The starting design was an 89-residue minibinder against MoxR3 from Actinomycetes.

Target sequence: MHEDVLHYVVSLANATRHHPQVAVGASPRAELDLVQLSRARALLLGRDYVIPEDVKELATAAVAHRITLRPEMWVRKIAGADVVSELLRRLPVPRISGT

Starting binder: SEEVRERFIKRLEKYKKNPDFSPIIRQRLEELIEALKKGDKRLILKAFIRLLVEAEKERREGHHKVSEEILEIVRELSDFLIKNHRDIL

A model of the two together, with the target as the first chain:
Amino acid sequence: MHEDVLHYVVSLANATRHHPQVAVGASPRAELDLVQLSRARALLLGRDYVIPEDVKELATAAVAHRITLRPEMWVRKIAGADVVSELLRRLPVPRISGT
Amino acid sequence: SEEVRERFIKRLEKYKKNPDFSPIIRQRLEELIEALKKGDKRLILKAFIRLLVEAEKERREGHHKVSEEILEIVRELSDFLIKNHRDIL
Repeated sequence: MHEDVLHYVVSLANATRHHPQVAVGASPRAELDLVQLSRARALLLGRDYVIPEDVKELATAAVAHRITLRPEMWVRKIAGADVVSELLRRLPVPRISGT
Repeated sequence: SEEVRERFIKRLEKYKKNPDFSPIIRQRLEELIEALKKGDKRLILKAFIRLLVEAEKERREGHHKVSEEILEIVRELSDFLIKNHRDIL
């Protein structure tokens, strides 16, 4: 896997750990799951390499259940998936294709 | 190999019998099994994504055990694809 894509996965997990609505952020296990799922997606799309789109498309499924929100968010019915979606919109996306 | 694919399919058939899985989850597993038998990458991807959708739905409904069981199946599929992609794809 390209180093920049791996850094993107790590950056997403790290952002969950520092998000103000999150009590317990994503673990290294969530990072490994996201990498594995992203590799599978790439292979099914005819690639032997992962691009940021693979990570973005799988991030909610791989990460959202691995974070615990602060109790006040539970009352507001905010889900882990909402936090992950927000982070995906804000985090810089690495540029892999081209030079 | 064909033997590894057949063993994986048999394992999916066993998972399909899980009494905690709804009919829709069983249908998604059947779709995956058929896609694997055909070796059709687009159908396998469709089934892969649909299982992730069901896992998220179960989690939002508070069915965390069922959601995790679906995710374990998806992780097993991912491992299988990574190790055997030339035989399947």

All structures and outcomes here were computed, and none was confirmed by experiment.

The binder sat on a largely helical surface, mainly through its third and fourth helices. Binder Ile44, Leu45, Phe48, Leu81 and Leu89 gathered around target Leu44, with Phe48 also reaching Leu37, Ala40 and Leu58. Toward the other end, binder Arg59 and Leu71 lay against target His65, and binder Glu68 and Arg75 formed salt bridges with target Arg66 and Asp33, respectively. Each mutant was compared with the template, the best design up to that point.

## Mutant 1

The pair p.Leu52Val + p.Glu72Arg was predicted to be detrimental to binding. Leu52 had rested on target Ala61, which the shorter valine only grazed. Glu72 had brushed target Arg29, whereas arginine found no steady partner. Lost reach or charge repulsion could have been responsible.

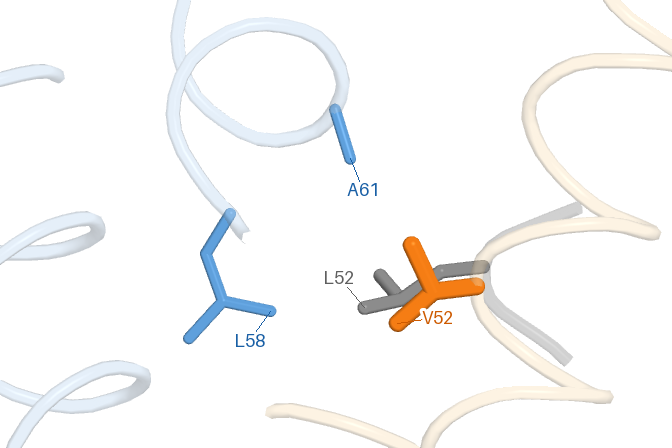
The p.Leu52Val site with target Leu58 and Ala61, showing the old side chain in gray, the new in orange and target residues in blue. Dashes in these pictures mark polar contacts in a single prediction; the discussion ignores those that don't recur across predictions.

## Mutant 2

Predicted binding by p.Lys41Arg + p.Arg59Ser surpassed that of the template. Binder Arg41 settled against target Leu44, which lysine had only skimmed, and Ser59 kept contact with target His65. Binder Val74 also met target Leu37. Neither mutation could be credited alone, and both were carried forward.

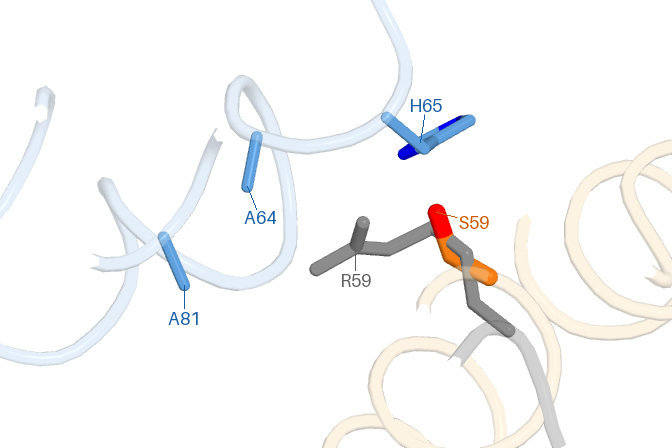
The p.Arg59Ser site with target Ala64, His65 and Ala81.

## Mutant 3

Modelled affinity was maintained after p.Ser59Asn. Asparagine lay against target His65 as serine had, suggesting that either small polar residue sufficed. Binder Glu68 lost a hydrogen bond to His65, and Glu72 a salt bridge to target Arg29, without evident cost. Serine was retained.

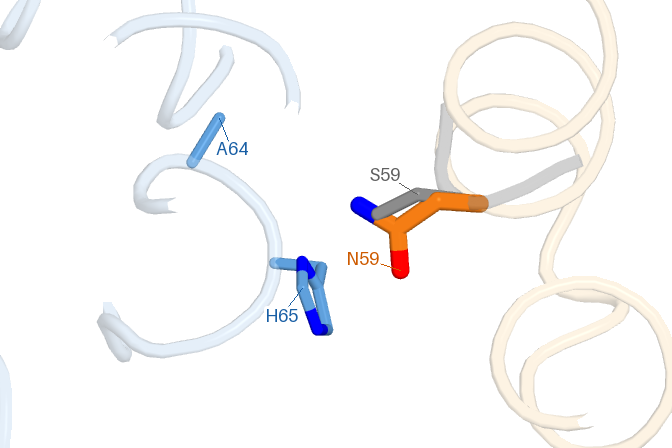
The p.Ser59Asn site with target Ala64 and His65.

## Mutant 4

The charge reversal p.Glu68Arg was predicted to be neutral. Glutamate had bonded to target His65 and Arg66, while arginine merely brushed His65. These polar links seemed dispensable, perhaps because water competed for them. The template stood.

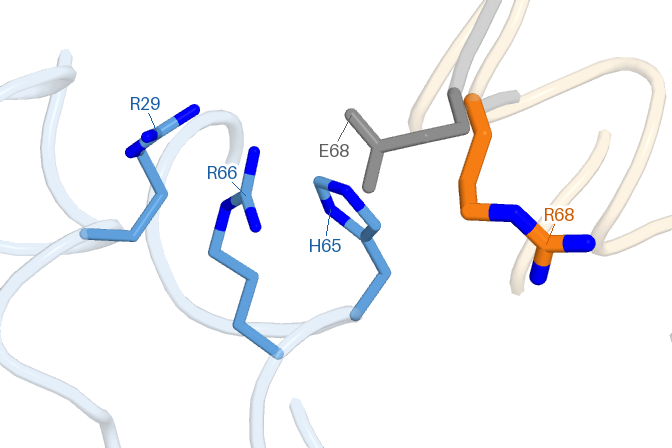
The p.Glu68Arg site with target Arg29, His65 and Arg66.

## Mutant 5

Computed binding by p.Glu72Asp + p.Ser78Phe trailed the template by a wide margin. The shorter Asp72 lost the salt bridge to target Arg29. Phe78 spread from target Gln36 onto Arg39 and Ala40, but binder Phe48 left target Leu44 and Val74 left Leu37. Since the bridge had vanished harmlessly before, crowding by the ring was the likelier cause.

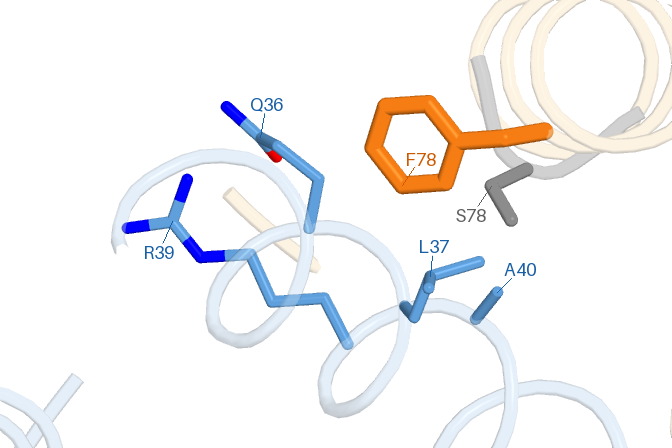
The p.Ser78Phe site with target Gln36, Leu37, Arg39 and Ala40.

## Mutant 6

Predicted affinity fell sharply with p.Leu45Lys + p.Glu68Ala. Lysine still lay across target Leu44 and Leu45, though it brought a charge to a nonpolar patch. Ala68 gave up the bonds to target His65 and Arg66, and binder Ser59 left His65. These changes did not clearly explain so large a drop.

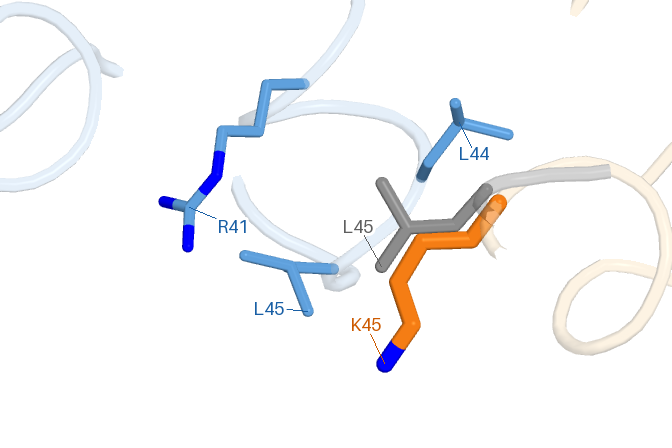
The p.Leu45Lys site with target Arg41, Leu44 and Leu45.

## Mutant 7

In the model, p.Leu71Met + p.Leu81Trp was detrimental to binding. Met71 only grazed target His65, where leucine had packed. Trp81 stayed on target Leu44, but binder Phe48 lost target Ala40, Leu44 and Leu58. The large indole may have displaced Phe48, although either mutation could have contributed.

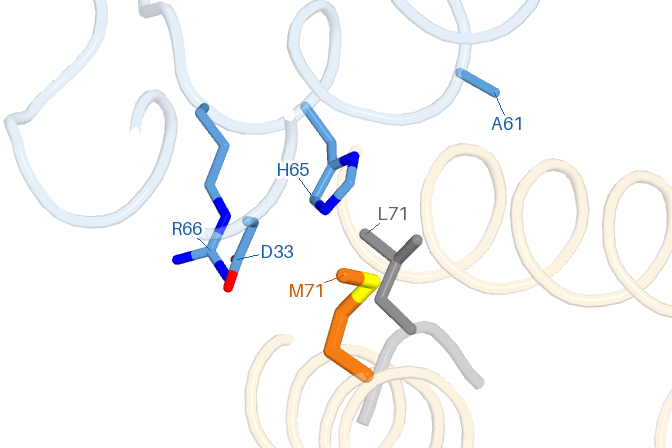
The p.Leu71Met site with target Asp33, Ala61, His65 and Arg66.

## Mutant 8

Predicted binding by p.Glu68Ala alone resembled that of the template, which was kept. Alanine made no lasting target contact, again suggesting that the bonds to target His65 and Arg66 mattered little. The drop in mutant 6 therefore seemed to require Lys45, alone or in combination.

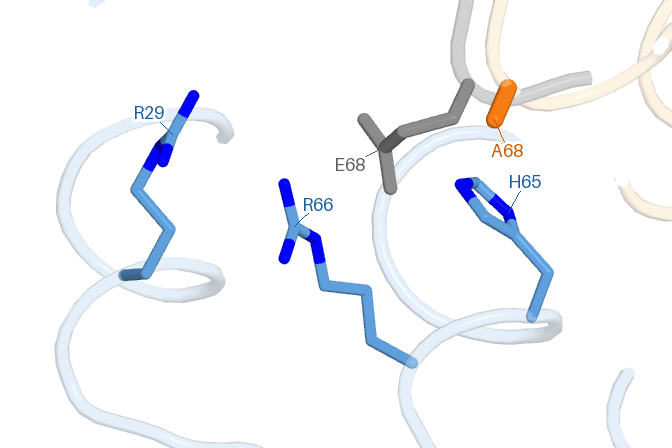
The p.Glu68Ala site with target Arg29, His65 and Arg66.

## Mutant 9

Computed affinity held steady after p.Asp79Leu. Leucine packed against target Gln36, which aspartate had scarcely reached, but a polar amide probably offered little hydrophobic reward. The mutation was not kept.

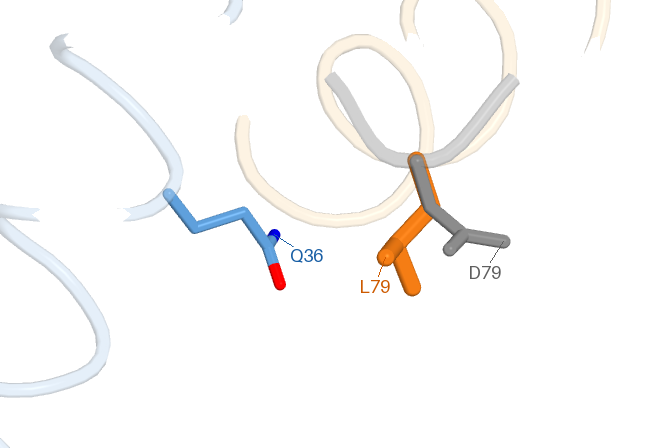
The p.Asp79Leu site with target Gln36.

## Mutant 10

The pair p.Arg41Leu + p.Leu89Val was predicted to be strongly detrimental. Both original side chains had rested on target Leu44; now Leu41 only skimmed it and Val89 had no steady contact. Shortening both probably uncovered this leucine, implying that reach mattered more than hydrophobicity alone.

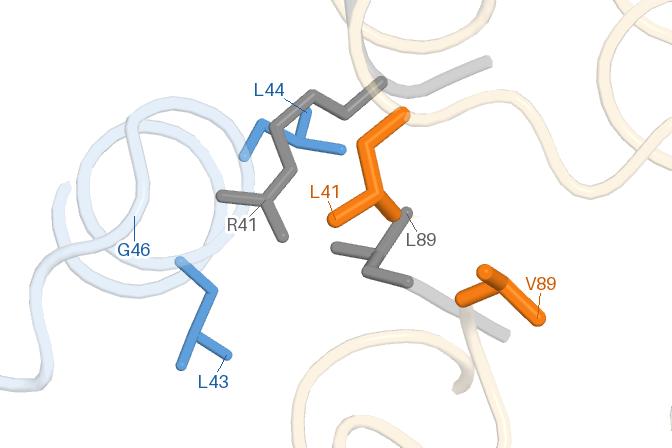
The p.Arg41Leu + p.Leu89Val sites with target Leu43, Leu44 and Gly46.

## Mutant 11

Modelled binding by p.Arg75Val exceeded that of the template. Arginine had made a backbone hydrogen bond with target Gln36 but sat near the like charge of target Arg29. Valine packed on target Asp33 and Leu37, and binder Glu56, Arg60 and His64 gained contacts with target Ala61, Ala81 and His65, respectively. Replacing repulsion with compact packing plausibly let the helices seat better. This mutant became the template.

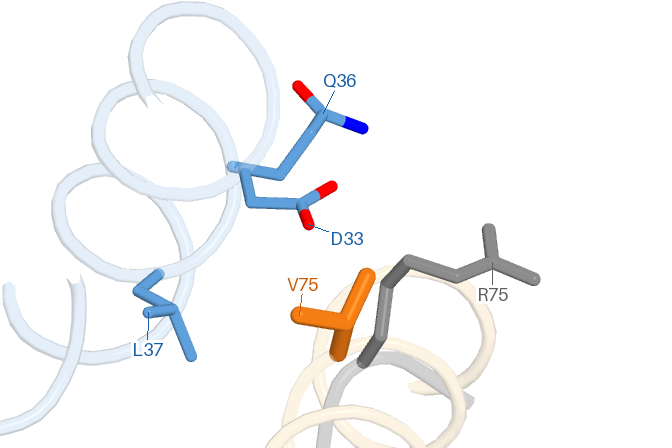
The p.Arg75Val site with target Asp33, Gln36 and Leu37.

## Mutant 12

Predicted affinity was maintained with p.Asn18His + p.Leu45Lys, and neither was kept. Binder position 18, in a loop, engaged the target neither before nor after. Lysine's long aliphatic stem preserved contact with target Leu44 and Leu45. The contrast with mutant 6 suggested that tolerance of Lys45 depended on the surrounding sequence.

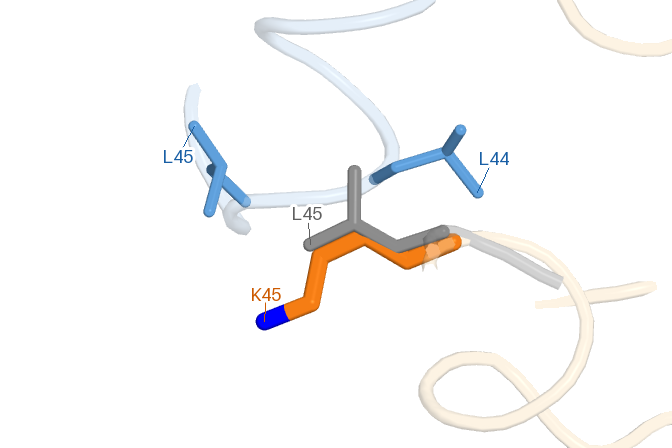
The p.Leu45Lys site with target Leu44 and Leu45.

## Mutant 13

On its own, p.Leu71Met was predicted to be detrimental. Leucine had fitted against target Ala62, His65 and Arg66; methionine exchanged Arg66 for Leu37. Binder His64 lost its packing on His65, and Ser67 its hydrogen bond to it. Branched leucine apparently supported this region better than flexible methionine.

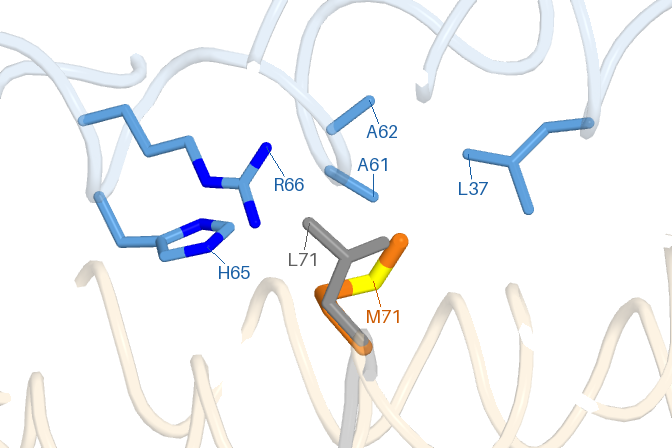
The p.Leu71Met site with target Leu37, Ala61, Ala62, His65 and Arg66.

## Mutant 14

Computed binding by p.Leu45Val trailed that of the template. Valine touched target Leu44 but no longer target Leu45, and binder Arg41 slipped off Leu44. Leucine and lysine had both spanned the pair, so valine was probably too short.

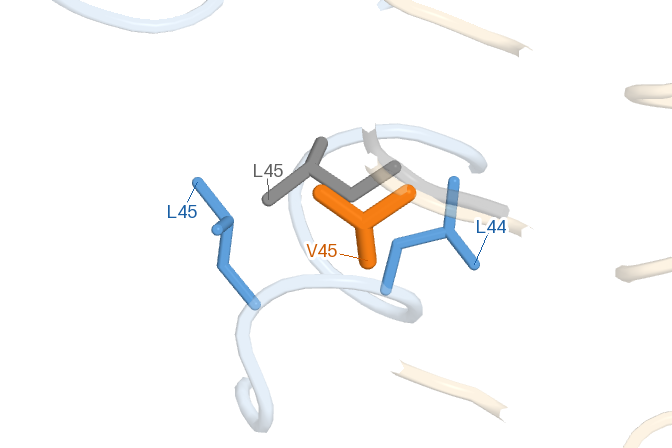
The p.Leu45Val site with target Leu44 and Leu45.

## Mutant 15

Predicted affinity decreased with p.Glu68Ser + p.Leu71Met. Ser68 lost the bonds to target His65 and Arg66, and Met71 retained only His65, giving up Ala62 and Arg66. Methionine was the likelier cause, since it had been unfavorable alone and position 68 had tolerated single substitutions.

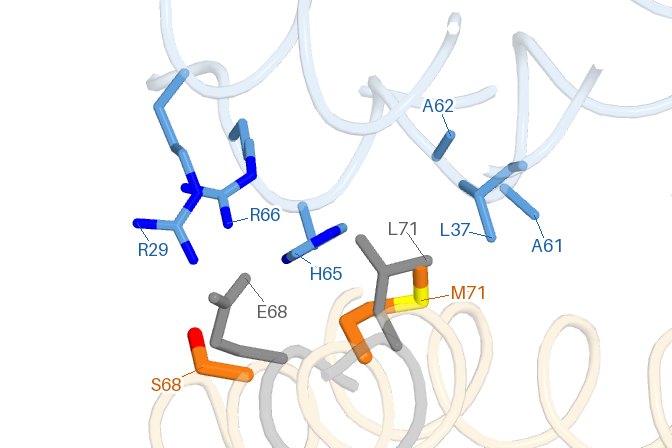
The p.Glu68Ser + p.Leu71Met sites with target Arg29, Leu37, Ala61, Ala62, His65 and Arg66.

## Mutant 16

The mutation p.Ser78Ala was predicted to be neutral. Serine had brushed target Gln36, Leu37 and Ala40, while alanine packed on Leu37. Either small residue seemed to fit, and serine remained.

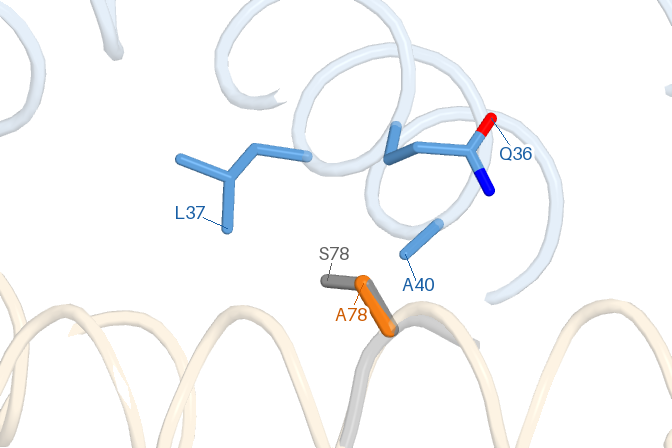
The p.Ser78Ala site with target Gln36, Leu37 and Ala40.

## What the target asked of a binder

The best design was mutant 11, carrying p.Lys41Arg + p.Arg59Ser + p.Arg75Val. Its predicted binding was far better than that of the starting design, and its interface was modelled with confidence.

Final binder: SEEVRERFIKRLEKYKKNPDFSPIIRQRLEELIEALKKGDRRLILKAFIRLLVEAEKESREGHHKVSEEILEIVVELSDFLIKNHRDIL

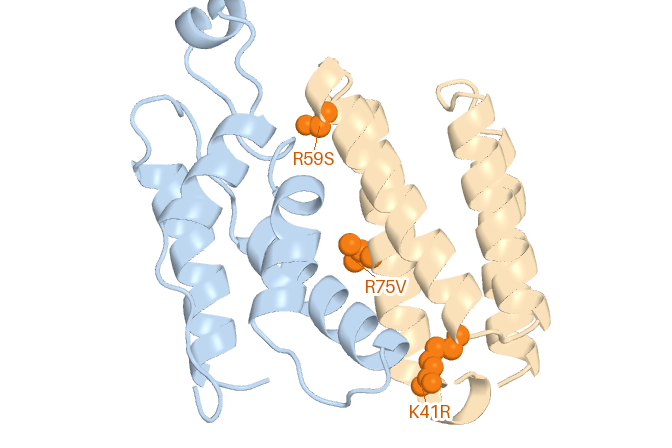
The final complex, with the target in pale blue, the binder in pale orange and side chains that differ from the start as orange spheres.

The predictions favored thorough coverage of the patch around target Leu44 by binder Arg41, Ile44, Leu45, Phe48, Leu81 and Leu89, with enough length at 45 and probably at 41 or 89. They also favored leucine at binder position 71, against target Ala62, His65 and Arg66, and compact, uncharged valine at 75, against Asp33 and Leu37. Small residues suited binder positions 59 and 78, while 68 and 79 tolerated changes in chemistry.

The predictions disfavored valine at 45, methionine at 71 and arginine at 75 beside target Arg29. Lysine at 45 was unreliable. Large aromatics at 78 or 81 and shortening at 52 were also suspect, though tested only in pairs. Overall, the modelled interface rewarded well-fitted packing more than individual salt bridges.